Engineer: An arginine on one helix of FlgN, a Pseudobutyrivibrio protein, faces the CDR3 loop of our nanobody binder.

The FlgN target sequence is MASLMDELLLTMDGETEQYEKLISLNGEKKDSIIHKKLDVLEAITAQEQAIADSLLELEKRRVKLLGSIATVMGHDGEQISVSWMIDNLSNQPVEQQQLINARGRLKEAASNVQVLNNQVQALLRQALEMVDFDIQLIKSIKQAPQTSNYGRDANTTGSVLSRSGFDAKQ

The starting binder is EVQLVESGGGVVQPGGSLRLSCVASRIISPTRPMAWYRQTPGNQRDWLATIIGPSLTTYADSVKGRFTVSRDNAKNTVYLQMNSLRPEDTALYYCRDIVYDYWGQGTLVTVSS

Here is the predicted structure of the unmutated complex.
């Protein structure tokens, strides 16, 4: 029990650390989107993926540890939670308080990541909308001059466009 | 308390596809970290995929390239798209709210001819 508890606490603290790393990247990520620093954004996204991979291994370990603890506590085959453990450790107040504190830190860190992810998604949406607007405006300007050019091309006719058909397609 | 409800399981032939859904009973943040697991009789639950936020995803090697996790912010729903299904994918599939340790009841997927 004591070694499983220690491993659980270390795993939870590891998860908290990884979520905190995601939080620390948020300021630079926002800046890279606003200022269109695509190489910086790519590097940050790669770092986020590495952090997600680490969280994954820690999460798998936490689920496995909770299964082992369930077996030791006579609940074999049950998927218990940290909250369940806290409720069932009233006779072990030091261990109980350690889990309460670790759970609190983890919940806060993950909640902060959720808030920051919402902000980044909104910025990305705004940036894409502005790019799309700029593209449509450029197309509108080009269509007006292209209509004039098309009239000139028709005047100069016709061996280039109508008869030969270019193989190039774009 | 949040309840997670999985759906979309069923019987499919090898090579087929299914899309699982996981709906939360209360509105939660659409970027809440969520995961998919599966379980065969006599074994522990195996992790398959995780989504953090709108697009940060990670997959088990056994399903990478075949399964895709996604979410629909408007419907408070997380999805697991399963393609190229194999008989070894037969299992009870669970979604999980990672931070709060909520689990669904599971939805059964059977891959057999």

Numbering is sequential along each chain, with no antibody scheme. How do the two meet?

Analyst: That arginine is R62, in a mostly helical site. The binder's CDR3 lies by it and by the target's E59 and K107, while CDR2 reaches from Q49 to Q121. Nothing here has been made or assayed, so every structure and binding effect is a prediction.

Engineer: In CDR2, the binder's T58 hydrogen-bonds to the target's Q49 and D53 and rests on its L56. In CDR3, Y100 leans on the target's K107. What's the verdict on T58P with Y100F?

Analyst: Unfavourable, with weaker predicted binding and no dependable pose. Both substitutions remove a hydroxyl, and proline also constrains the backbone. Losing T58's hydrogen bonds is a plausible cause, but the two effects can't be separated.

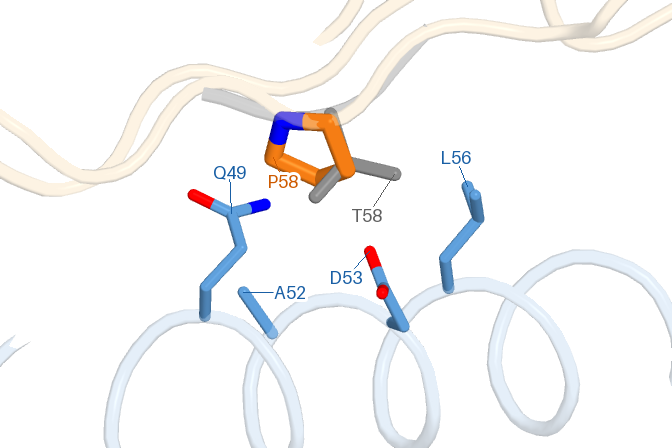
T58P laid onto the earlier pose near the target's Q49, D53 and L56, with the old side chain gray, the new one orange and target residues blue. The close-ups each come from a single predicted structure, whose polar contacts are dashed; the text goes by what most predictions agree on, which may be fewer bonds.

Engineer: The binder's S55, in CDR2, has no stable contact. Its I98, in CDR3, sits against the target's E59, with a backbone hydrogen bond to R62. Do S55T and I98S raise, lower or preserve binding?

Analyst: They raise predicted binding greatly, making this variant the running best. S98 keeps the backbone bond and adds a hydrogen bond to E59, while T55 only grazes the target's Q121. A hydroxyl probably suits that carboxylate better than a hydrocarbon does, though neither substitution appears alone.

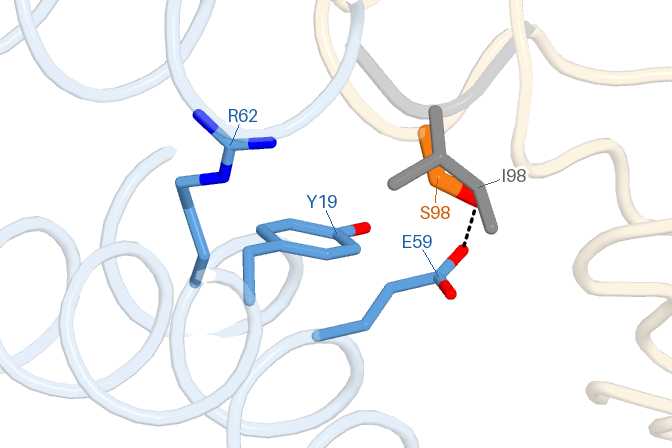
I98S beside the target's Y19, E59 and R62.

Engineer: The binder's A35, in CDR1, brushes the target's E59, and V99, in CDR3, nestles against its L106, K107 and A110. With A35N and V99Q, is binding tightened or loosened?

Analyst: Much loosened, by the look of the prediction, which settles on no reliable pose. Glutamine may be too polar for valine's niche, or asparagine too large for alanine's.

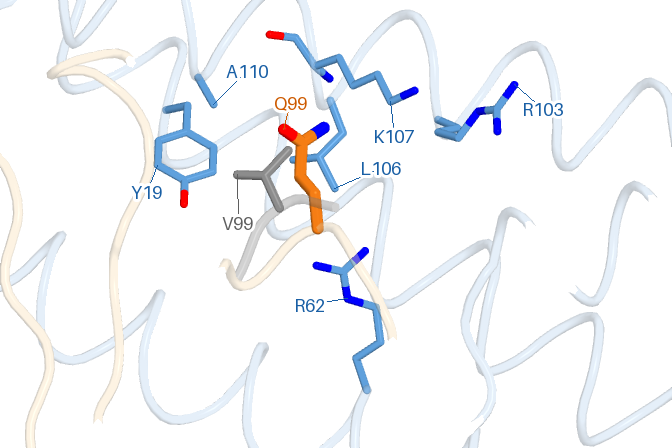
V99Q laid onto the earlier pose near the target's L106, K107 and A110.

Engineer: The binder's P33, in CDR1, touches the target's Y19. The binder's L56, in CDR2, fits against the target's L22, E48 and A52. Is the P33Y, L56Y variant worse at binding than the running best?

Analyst: Yes, it is predicted to be worse. Y33 now meets the target's L55, L56 and E59, and Y56 hydrogen-bonds to Q49 and D53 while touching A52. But these positions no longer contact Y19, L22 or E48, and the binder's T57 loses its backbone bond to Q49. The new contacts apparently don't repay those losses.

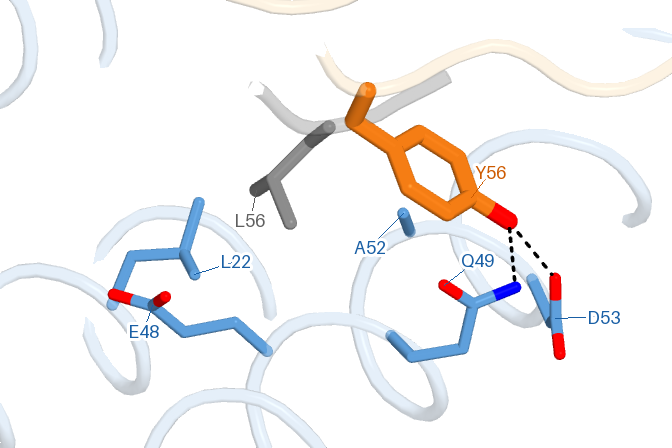
L56Y among the target's L22, E48, Q49, A52 and D53.

Engineer: In CDR3, the binder's D101 forms a salt bridge with the target's R62, touches S81 and hydrogen-bonds to the V82 backbone. A35 just reaches the target's E59. What's the verdict on A35N with D101T?

Analyst: Very unfavourable in the prediction, with no trustworthy pose. Threonine has no charge to pair with R62, which could explain it. However, both variants carrying A35N fare badly, so that substitution may share the blame.

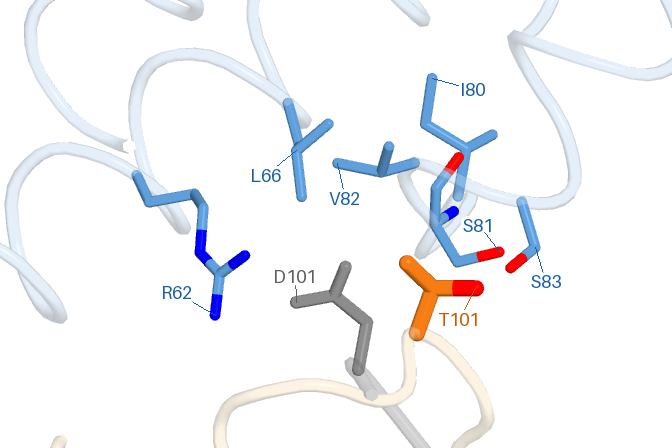
D101T laid onto the earlier pose near the target's R62, S81 and V82.

Engineer: The binder's P30, in CDR1, has no lasting contact, and P54, in CDR2, rests on the target's N117 and Q121. Indicate whether P30D with P54H raises, lowers or preserves binding.

Analyst: It raises predicted binding, and this variant becomes the running best. H54 stays against Q121 and gains a backbone hydrogen bond to N117, while D30 finds no regular partner. Replacing proline frees a backbone NH, which may help here, though either substitution could contribute.

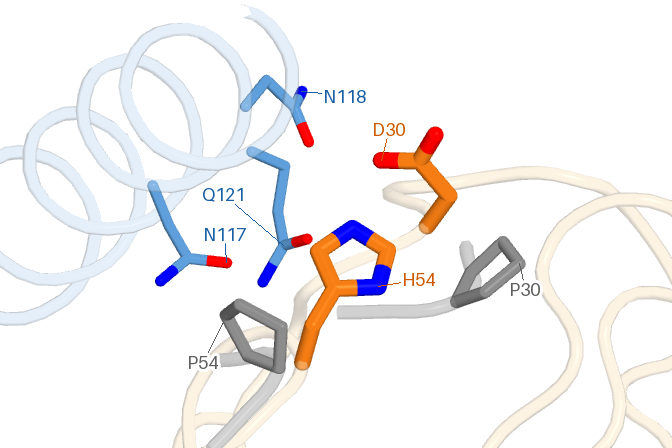
P54H and P30D, with the target's N117, N118 and Q121.

Engineer: So the binder's D30 has no partner, and G53, in CDR2, skims the target's N117. With D30P and G53R, is binding tightened or loosened?

Analyst: Greatly loosened, going by the prediction, and the pose is uncertain. Arginine may not fit where glycine sat, but restoring the proline also undoes part of the previous change.

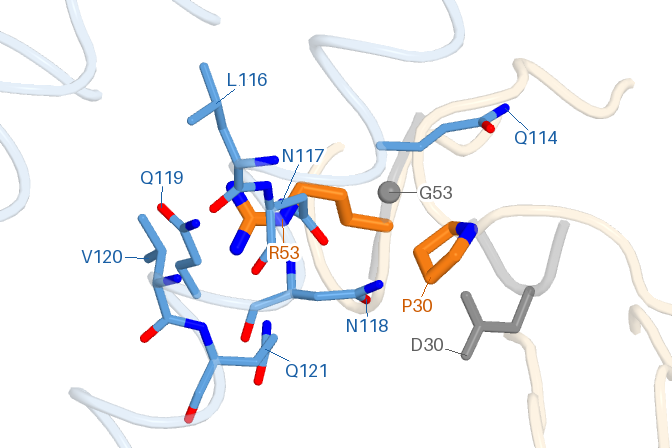
G53R and D30P laid onto the earlier pose, with the target's Q114, N117 and Q121.

Engineer: The binder's V99 has a backbone bond to the target's R62 and touches L106 and K107. Y100 also lies against K107. Is the V99R, Y100F variant worse at binding than the running best?

Analyst: Yes, far worse as modelled, with no clear pose. Arginine would put a positive charge between R62 and K107. With V99Q, that suggests long polar side chains fit poorly here, but neither appears alone, and Y100F is also in an earlier weakened variant.

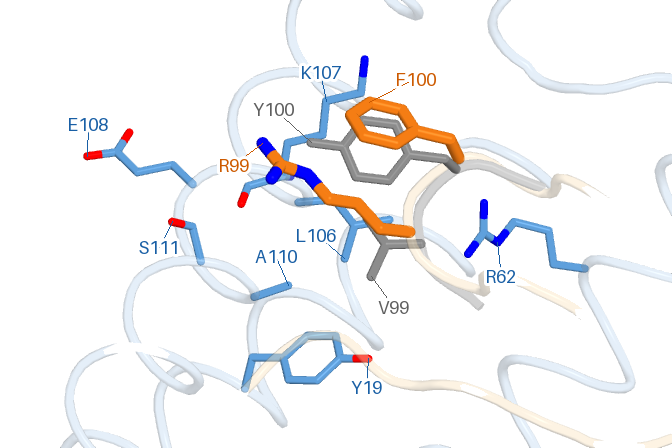
V99R and Y100F laid onto the earlier pose near the target's R62, L106 and K107.

Engineer: The binder's S98 hydrogen-bonds to the target's E59 and, through its backbone, R62. D101 pairs with R62, bonds to V82 and touches L66 and S81. What's the verdict on S98H with D101E?

Analyst: Strongly unfavourable for predicted binding, and no convincing pose emerges. Glutamate keeps the charge but reaches farther, and histidine is bulkier than serine. I infer that this stretch needs short side chains, without knowing which position matters more.

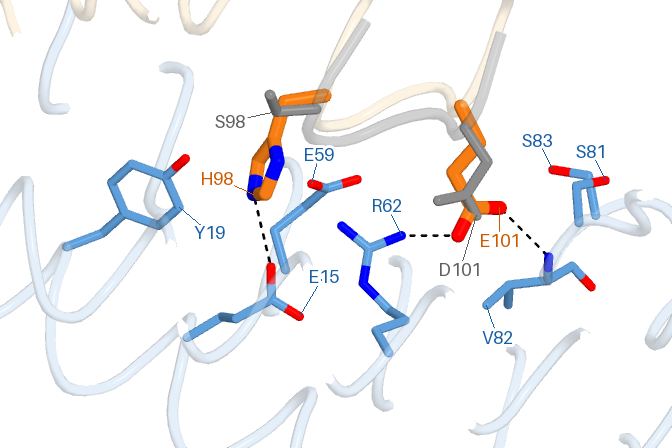
D101E and S98H with the target's E59, R62, S81 and V82.

Engineer: The binder's H54 has a backbone bond to the target's N117 and leans on Q121. Does H54D raise, lower or preserve binding?

Analyst: It raises predicted binding and becomes the running best. D54 lies against N117 and hydrogen-bonds to it. As this is the only substitution, the gain belongs to it, probably because a short carboxylate readily accepts a bond from that amide.

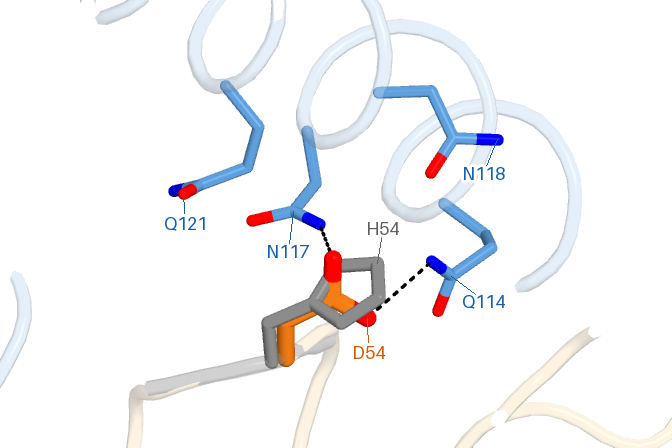
H54D beside the target's Q114, N117 and Q121.

Engineer: Next door, the binder's T55 makes slight contact with the target's Q121. With T55I, is binding tightened or loosened?

Analyst: Loosened, by the look of the model. I55 grazes Q121 just as lightly, so the contacts don't explain it. Perhaps this position prefers something small and polar.

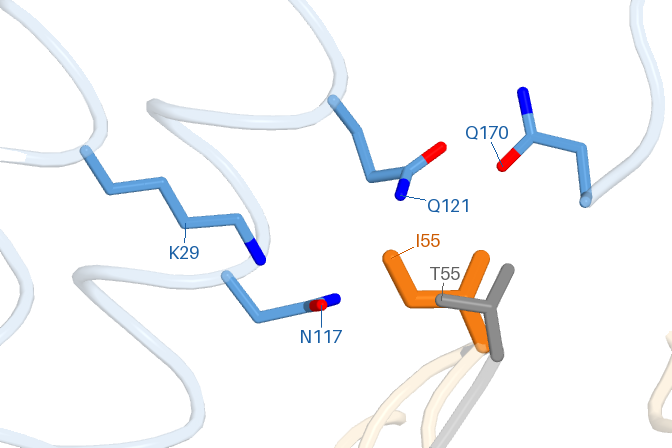
T55I near the target's N117 and Q121.

Engineer: In the running best, the binder's D30 now forms a salt bridge with the target's K107. T50, in CDR2, brushes the target's L56 and E59. Is the D30E, T50P variant worse at binding?

Analyst: Yes, it is predicted to be worse. E30 loses K107 and only skims the target's Q114, while P50 holds no contact. The missing salt bridge may be responsible, or proline may disturb the strand leading into the loop.

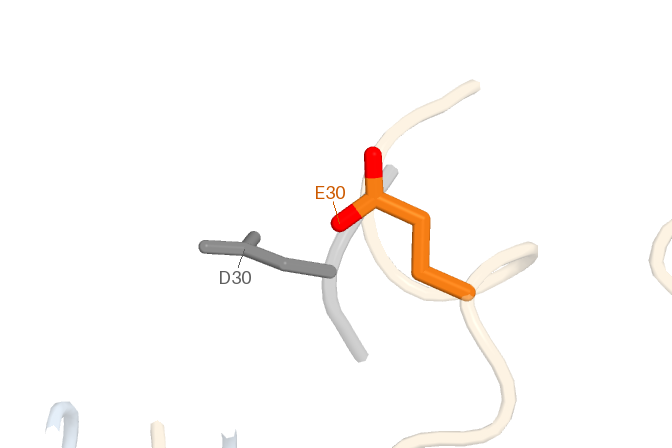
D30E with the old binder laid onto the new pose and no target residue near enough to draw.

Engineer: The binder's G53 lightly touches the target's Q114 and N117. What's the verdict on G53K?

Analyst: Unfavourable, with much weaker predicted binding. K53 gains a salt bridge to the target's E48 but approaches its positive K29. The binder also loses D54's bond to N117, L56's contact with L22 and T58's bond to D53. A long cationic side chain seems to disrupt CDR2, which fits the G53R variant too.

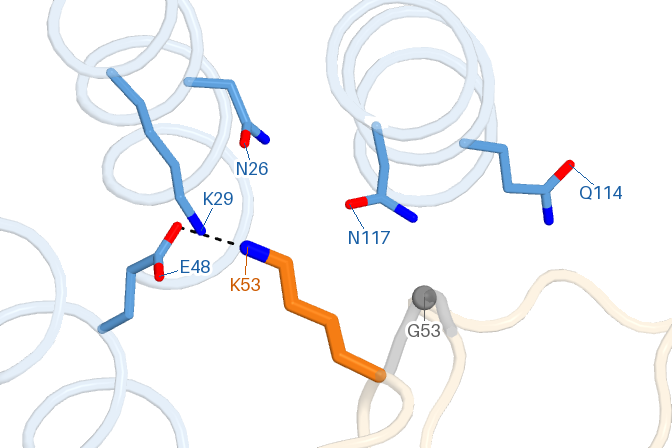
G53K with the target's K29, E48, Q114 and N117.

Engineer: The binder's L56 sits against the target's L22, E48, Q49 and A52. T58 bonds to the target's D53 and touches its L56. Indicate whether L56V with T58S raises, lowers or preserves binding.

Analyst: It lowers predicted binding sharply. V56 reaches only Q49, S58 keeps only the D53 bond, and the pose shifts. The binder's S29 and V99 pick up the target's Q114 and Y19, but D54 and Y100 lose their bonds to N117 and K107, and D101 leaves L66. Each substitution removes one carbon, and that packing probably helped hold the binder in place.

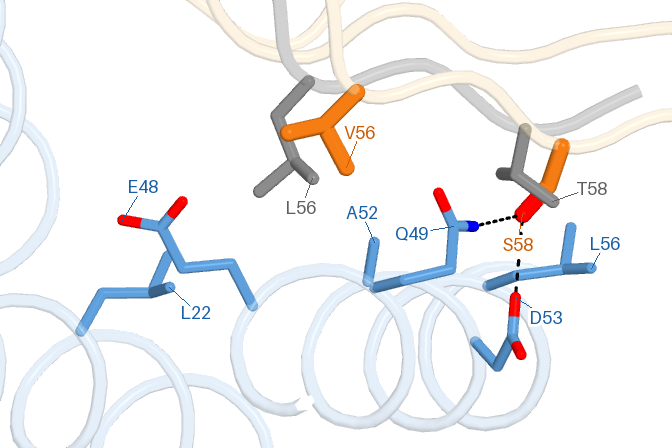
L56V and T58S with the target's L22, Q49, A52, D53 and L56.

Engineer: The binder's D101 has its salt bridge to the target's R62, its bond to V82 and contacts with L66 and S81. With D101N, is binding tightened or loosened?

Analyst: Greatly loosened in the prediction, leaving no dependable pose. Asparagine has nearly the same shape but no charge, so the salt bridge looks crucial. Charge may not suffice, since the D101E variant also fares badly, albeit alongside S98H.

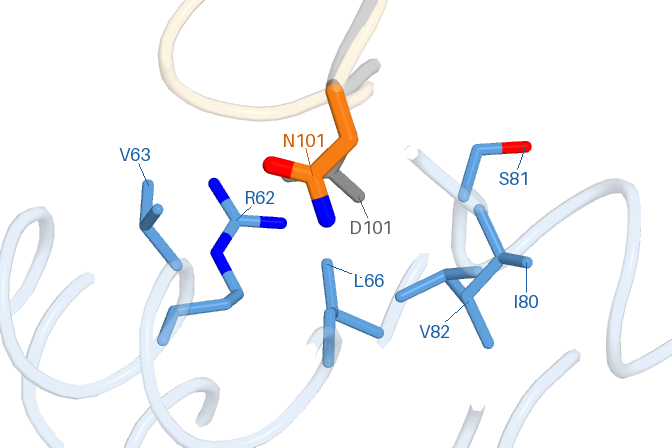
D101N laid onto the earlier pose near the target's R62, L66, S81 and V82.

Engineer: Which design is best overall?

Analyst: The one carrying P30D, P54D, S55T and I98S. It has a confidently modelled interface and is predicted to bind far better than the start.

Its sequence is EVQLVESGGGVVQPGGSLRLSCVASRIISDTRPMAWYRQTPGNQRDWLATIIGDTLTTYADSVKGRFTVSRDNAKNTVYLQMNSLRPEDTALYYCRDSVYDYWGQGTLVTVSS

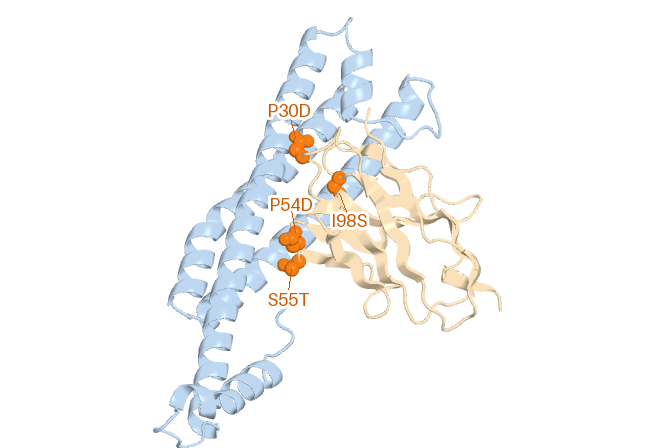
The final complex, with the target pale blue, the binder pale orange and side chains that differ from the start as orange spheres.

Engineer: What does this target want from a binder?

Analyst: The predictions favour short polar side chains facing its charges and amides. The clearest cases are the binder's D101 against the target's R62 and D54 against N117. S98 against E59 and D30 against K107 fit too, though their evidence comes from paired substitutions.

They also favour keeping the binder's packing, with L56 on the target's L22 and A52, T58 by its D53 and L56, and V99 and Y100 against K107. Position 53 does best as glycine and 55 as threonine. They disfavour neutralising D101, putting long cations at 53 or isoleucine at 55, and, less certainly, enlarging 35, 98 or 99 or resizing 56. A new salt bridge or hydrogen bond offers no predicted gain here when it displaces the contacts around it.